User: How can a small helical binder grip a site where greasy side chains lie among charged ones, spread over strands and loops? The target is a copper-binding protein from Methylococcales, possibly just one domain of it.

Target sequence: MYKMMTVAFMALLAMGTAQATEHHSGHGGGAMGGGGGGGACMKPKLAKFFPENMATAAPESEISFVVININHPDQIEVTIKGIEVEAQAEFKDPFYLVKAKLPASLRNTVARINVKVNAKSPHCENTAGWLVKISE

Starting minibinder, 70 residues: SLAAALRRPASPAERKELYDRIKRYLYYYVPVEMGGPVPYPLSEADREALREFLRTPEGRRVFREYLDDV

Predicted starting complex, target first:
């Protein structure tokens, strides 16, 4: 009988599930100022890319950038010339400092660094990219 | 000093001017937090005051504006 399931569902929500849900809305905390056209979340911002676009970098050297308006560093994916790399993120409230190493296989080439920020809502996803010239 | 200015009450116009100055300080602050060298005009007291301010809702808004301006 559908009525019994409905009552049980409502009772679970009334028991404070709503508070926990609001607490874990996925865009909680400091993301109070939602994007102008978006929902309750704030669109991530990526900035301060290092090395600069088209700069020369040594093989296996470090790249870095800054991210705000994310809830968890696992939202960040970094790909370098199509190779997925492991990224280290340090929270320096209000931003994450993200670092990754150029793959050892990339030498004497131009590589595009692509960053994707995943989110449950598509309007709170973002991407960025830049180029580095990897030396010998 | 920036630390003193952040503690002093201010009119809306003075606060806007202060926030514009904070965005200019962030030009130096962010590279230091990314592991770069400390430039001589950014004192330890100013860095600490900025760090505390940036944790506030107002500070987070100013930081977002700083990133958008660049």
């Amino acid at each position: 009988m559908y009525k019994m399931m409905t009552v049980a569902f409502m009772a679970l929500l009334a028991m404070g599930t709503a508070q926990a849900t609001e607490h874990h809305s996925g865009h909680g905390g400091g993301a109070m100022g939602g994007g102008g056209g978006g929902g309750a979340c704030m669109k991530p911002k990526l900035a301060k890319f290092f090395p600069e676009n088209m700069a020369t970098a040594a093989p296996e050297s470090e790249i870095s950038f800054v991210v705000i308006n994310i809830n968890h560093p696992d939202q960040i994916e970094v790909t370098i010339k199509g190779i997925e790399v492991e990224a280290q993120a340090e929270f320096k409230d209000p931003f994450y400092l993200v670092k990754a190493k150029l793959p050892a296989s990339l030498r004497n080439t131009v590589a595009r660094i692509n960053v994707k920020v995943n989110a449950k809502s598509p309007h709170c996803e973002n991407t960025a990219g830049w180029l580095v010239k990897i030396s010998e | 000093s920036l630390a003193a200015a952040l503690r002093r009450p201010a009119s809306p116009a003075e606060r806007k001017e202060l926030y514009d100055r904070i965005k200019r300080y962030l030009y130096y602050y962010v590279p230091v937090e990314m592991g770069g060298p400390v430039p001589y005009p950014l004192s330890e007291a100013d860095r600490e005051a900025l760090r505390e301010f940036l944790r506030t809702p107002e500070g987070r808004r100013v930081f977002r504006e700083y990133l958008d301006d660049v």

Advisor: In general, it has to cover the nonpolar surface without burying charges that lack a partner. Every structure and binding outcome here is a computer prediction, not a measurement.

User: I'd welcome your opinion on whether p.Val30Ile + p.Phe63Pro pushes the binder's affinity up or down.

Advisor: Down, by prediction, so the start remains the parent sequence, the best so far and the basis for each mutant. Neither design can be placed reliably on the target, so contacts offer no explanation. Proline may disrupt the binder's helix 4, but its effect cannot be separated from that of the helix 2 edit.

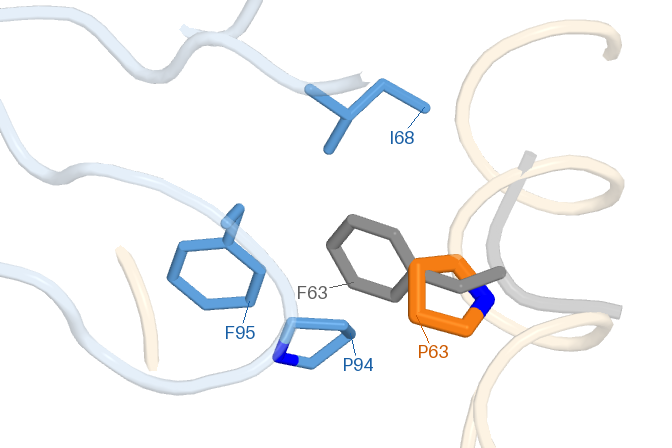
The p.Phe63Pro edit with target Ile68, Pro94 and Phe95, showing the old side chain in gray, the new one in orange and target residues in blue. In every panel, a dashed line is a polar contact in that particular model; a bond that most other predictions lack is treated as absent in the text.

User: Which direction does binding move with p.Val70Gln?

Advisor: Sharply upward in the prediction, and this mutant becomes the parent sequence. The binder now takes a defined position, with its terminal Gln70 hydrogen-bonding to target Lys48. Glutamine's amide can accept a hydrogen bond from lysine, as valine's side chain cannot, which may help anchor the tail.

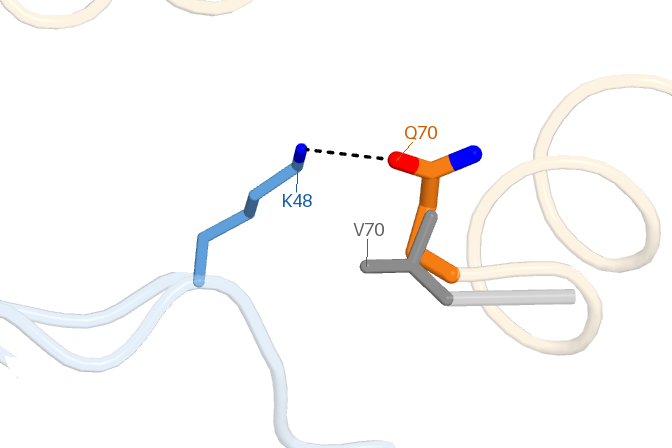
The p.Val70Gln edit with target Lys48, the old binder laid onto the new pose.

User: Explain how p.Leu54Val + p.Tyr66Glu changes binding.

Advisor: It severely erodes predicted binding. In the parent sequence, Leu54 in helix 3 rests against target Pro94, while Tyr66 in helix 4 lies along target Lys48 and hydrogen-bonds to it. The mutant has no dependable placement. Valine's shorter reach, the missing aromatic ring or both could be responsible.

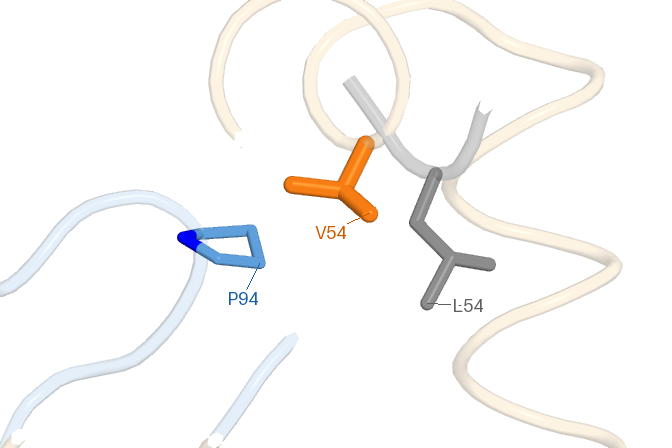
The p.Leu54Val edit with target Pro94.

User: Does p.Arg60Gln + p.Arg64Glu push affinity up or down, in your opinion?

Advisor: Far down, as modelled. Binder Arg60 forms a salt bridge with target Asp93 and touches Pro94, while binder Arg64 leans on target Met42 and Ile68. The edits neutralize one charge, reverse another and shorten both side chains, any of which might explain why no convincing complex remains.

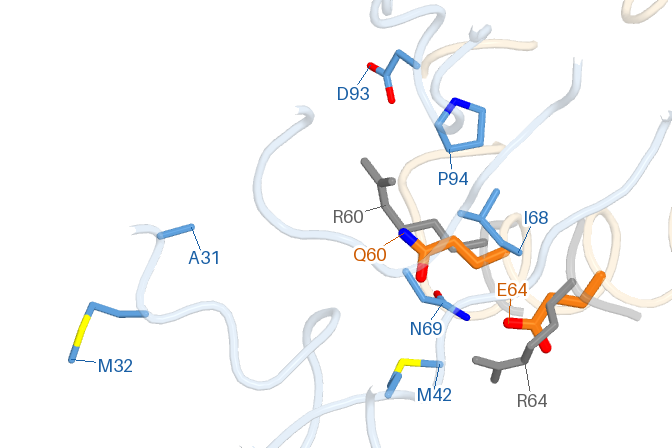
The p.Arg60Gln + p.Arg64Glu edits with target residues including Met42, Ile68, Asp93 and Pro94.

User: Which way does binding move with p.Leu67Gly?

Advisor: Steeply downward, by prediction. Binder Leu67 nestles among target Lys45, Ala47, Lys48 and Ile68, where the lysines' carbon chains extend the nonpolar surface. With glycine, the binder's position becomes uncertain, probably because that packing disappears and helix 4 grows more flexible.

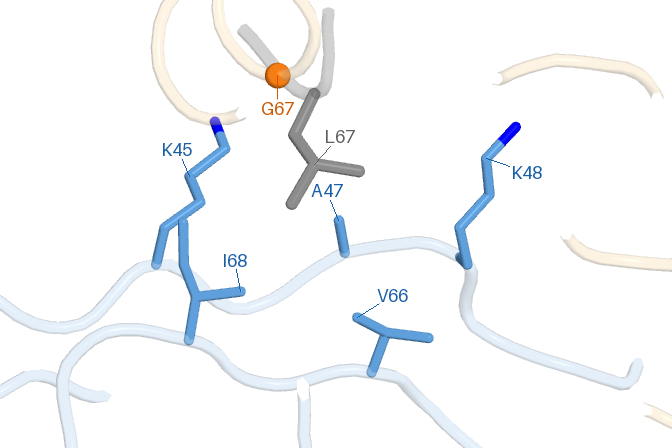
The p.Leu67Gly mutant laid onto the earlier pose, with target Lys45, Ala47, Lys48, Val66 and Ile68.

User: Briefly, how does p.Tyr27Asp change binding to the target?

Advisor: It greatly boosts predicted binding, and the edit joins the parent sequence. Tyr27, in the binder's helix 2, has no consistent partner on the target, whereas Asp27 forms a salt bridge with target Lys48. The binder also shifts, bringing its Met34 against target Ser64 and Phe65. The gain may reflect both the charge pairing and this added packing.

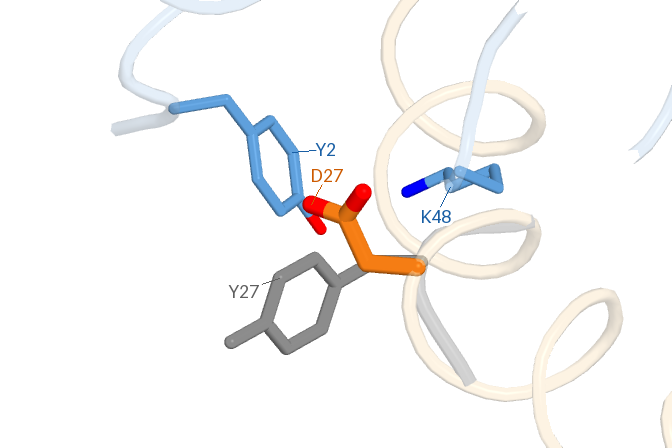
The p.Tyr27Asp edit with target Tyr2 and Lys48, the old binder laid onto the new pose.

User: Would you expect p.Phe63Arg to push affinity up or down?

Advisor: Down, by a wide predicted margin. Binder Phe63 sits against target Ile68, Pro94 and Phe95, a hydrophobic cluster well suited to an aromatic ring. Arginine's charge is presumably costly to bury there, and the mutant finds no clear seat on the target.

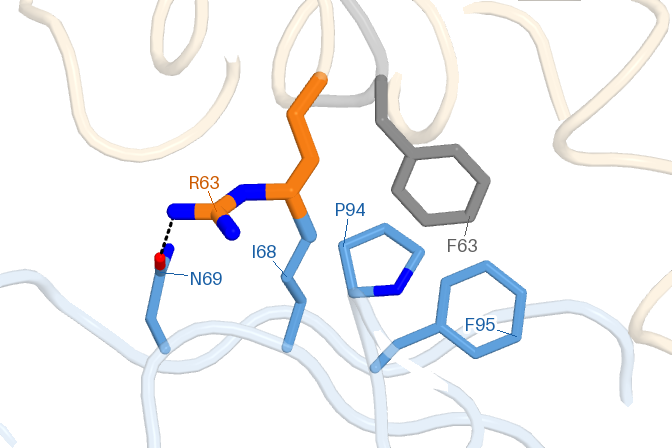
The p.Phe63Arg edit with target Ile68, Asn69, Pro94 and Phe95.

User: Which direction does binding take with p.Val32Ala + p.Gly36Leu?

Advisor: Upward in the prediction, so both edits enter the parent sequence. Binder position 32 makes no lasting target contact as either valine or alanine. In the nearby loop, Leu36 reaches target Phe50, where glycine has no regular partner, and the binder adjusts its position. That hydrophobic contact is a plausible cause, although neither edit is tested alone.

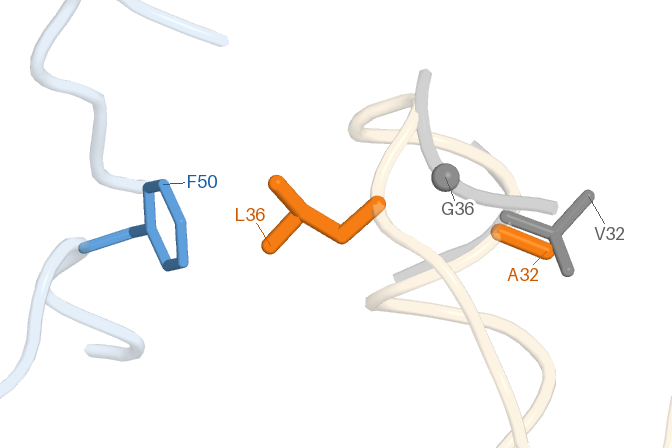
The p.Val32Ala + p.Gly36Leu edits with target Phe50, the old binder laid onto the new pose.

User: Explain briefly what p.Leu6Gly does to binding.

Advisor: It erodes modelled binding heavily. Leu6, in the binder's helix 1, has no persistent target contact, yet the mutant cannot be placed with confidence. The contacts do not explain this, though glycine might destabilize the helix.

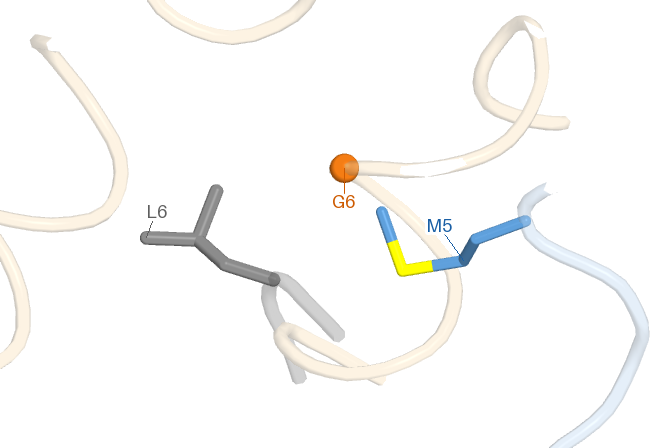
The p.Leu6Gly mutant laid onto the earlier pose, with target Met5.

User: What is your view of p.Arg60Lys: affinity up or down?

Advisor: Neither direction, it seems, as predicted affinity is about the same. Despite a shift in the binder's position, Lys60 keeps the salt bridge with target Asp93 and the contact with Pro94. Either long, positive side chain appears to serve, and the parent sequence retains arginine.

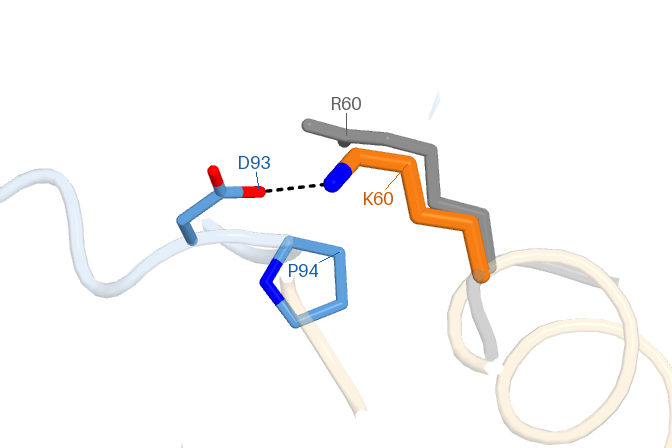
The p.Arg60Lys edit with target Asp93 and Pro94.

User: Where does binding move with p.Glu58Asn + p.Arg64Lys?

Advisor: Far downward, as computed. Binder Glu58 has no stable target partner, Arg64 lies against target Met42 and Ile68, and the mutant lacks a trustworthy bound arrangement. Lysine keeps the charge but may pack less well than arginine's broad, flat tip. Alternatively, replacing Glu58 may unsettle helix 4.

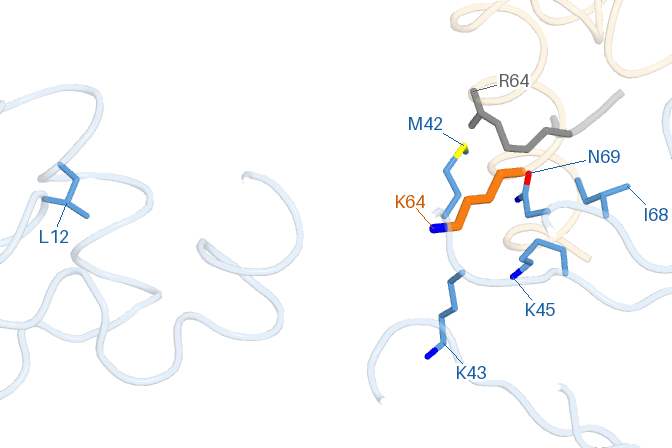
The p.Arg64Lys edit with target residues including Met42, Ile68 and Asn69.

User: How does p.Met34Tyr + p.Phe63Glu change binding?

Advisor: It erodes predicted binding drastically. The binder's flexible Met34 fits against target Lys48, Ser64, Phe65, Val66 and Leu97, and its Phe63 covers the cluster around target Phe95. No reliable complex emerges for the mutant. A rigid tyrosine may fit poorly, and glutamate brings charge to a greasy patch, but the blame cannot be divided.

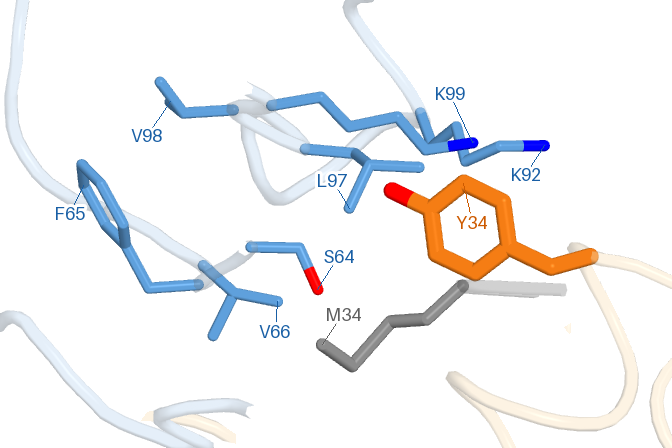
The p.Met34Tyr edit laid onto the earlier pose, with target residues including Ser64, Phe65, Val66 and Leu97.

User: I'd welcome your opinion on whether p.Phe63Val raises or lowers affinity.

Advisor: It lowers predicted affinity. The binder sits differently, and Val63 touches target Pro94 without reaching Ile68 or Phe95 as phenylalanine does. Taken with the arginine mutant, this suggests that the position needs both bulk and nonpolar character.

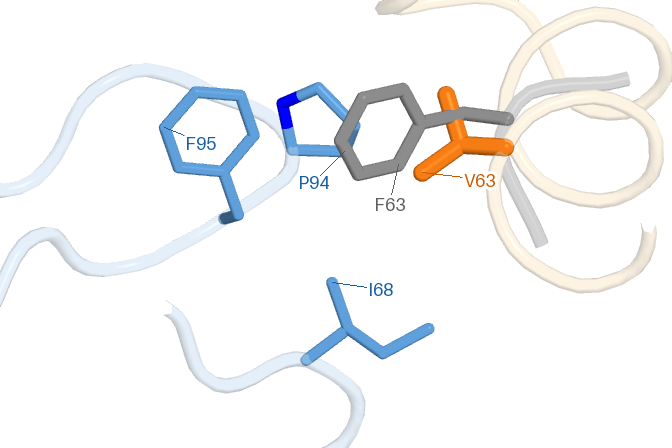
The p.Phe63Val edit with target Ile68, Pro94 and Phe95.

User: Which direction does binding move with p.Arg64Leu + p.Leu67Val?

Advisor: Downward, by prediction. The binder shifts, and Leu64 only grazes target Met42, Ile68 and Asn69, whereas arginine rests against the first two. Binder Val67 keeps target Lys45 and Ile68 but loses Ala47. Both replacements are shorter, so lost reach at either position may matter.

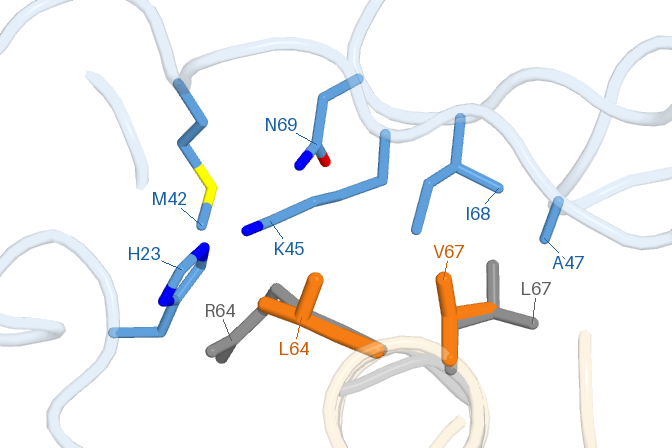
The p.Arg64Leu + p.Leu67Val edits with target Met42, Lys45, Ala47, Ile68 and Asn69, the old binder laid onto the new pose.

User: Sum up how p.Tyr19Trp + p.Asp68Phe changes binding.

Advisor: It leaves predicted binding roughly as is, and neither edit is kept. Binder position 19 has no sustained target contact with either ring. Binder Phe68 presses against target Lys45, which aspartate only brushes. However, the binder moves, so its Arg60 loses target Pro94 and its Leu67 loses target Ala47. The gain and losses may cancel.

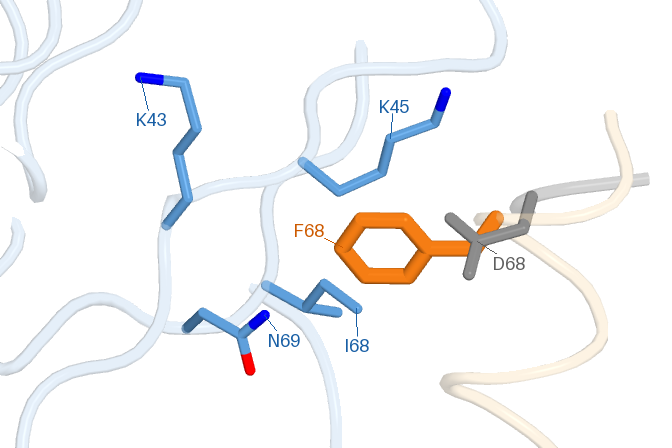
The p.Asp68Phe edit with target Lys43, Lys45, Ile68 and Asn69.

User: Would you say p.Arg55Tyr pushes affinity up or down?

Advisor: Down, as modelled. Both side chains lie against target Asp93 from the binder's helix 3, though the binder's placement shifts. Arginine's positive charge probably suits this acidic neighbour better than a neutral ring does, even without a salt bridge.

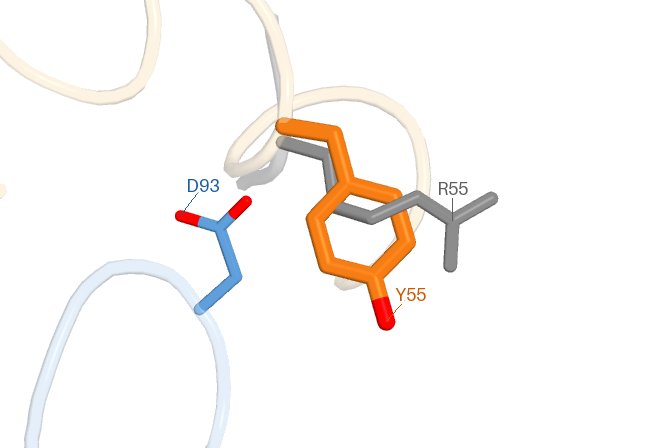
The p.Arg55Tyr edit with target Asp93.

User: Which way does binding go with p.Arg8Tyr?

Advisor: Strongly downward in the prediction. Arg8 lies in a binder loop with no consistent hold on the target, yet the mutant's placement becomes unreliable. The contacts leave this unexplained.

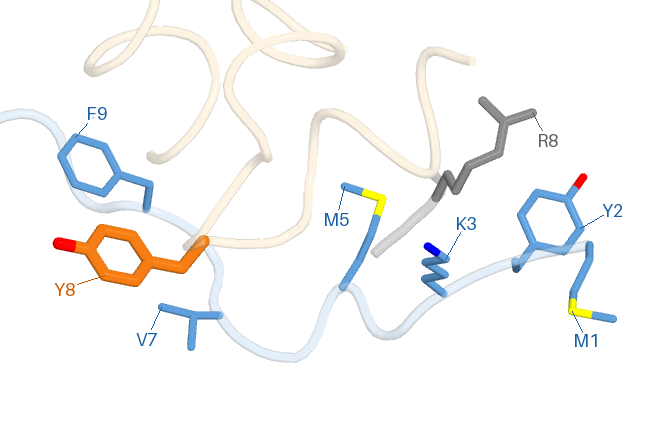
The p.Arg8Tyr mutant laid onto the earlier pose, with target residues including Tyr2, Met5, Val7 and Phe9.

User: Which design comes out best overall?

Advisor: The one carrying p.Tyr27Asp + p.Val32Ala + p.Gly36Leu + p.Val70Gln. It is predicted to bind far better than the start, with a confidently modelled interface.

Its sequence: SLAAALRRPASPAERKELYDRIKRYLDYYVPAEMGLPVPYPLSEADREALREFLRTPEGRRVFREYLDDQ

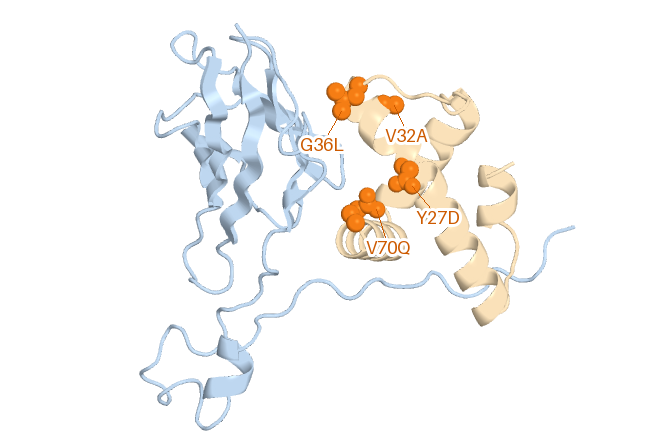
The whole final complex, with the target in pale blue, the binder in pale orange and side chains that differ from the start as orange spheres.

User: What does this target want from a binder?

Advisor: The predictions favor hydrophobic packing bordered by polar partners. On the binder's helix 4, that means a large nonpolar ring at 63 for target Ile68, Pro94 and Phe95, leucine at 67 for target Lys45, Ala47 and Ile68, and probably arginine at 64 for target Met42 and Ile68. Binder Met34 covers the strands around target Val66 and Leu97, while binder Leu36 and Leu54 meet target Phe50 and Pro94, respectively.

Around target Lys48, they favor hydrogen bonds from binder Tyr66 and Gln70, with Val30 alongside. Aspartate is preferred to tyrosine at binder position 27, although its salt bridge is not among the final design's contacts. Target Asp93 suits positive neighbours, arginine at 55 and arginine or lysine at 60, and target Lys92 pairs with binder Glu33.

The predictions argue against charged or small side chains at binder position 63, glycine at 67 and tyrosine at 55. They also favor keeping binder Leu6 and Arg8, since a residue without a steady target contact is not necessarily free to change.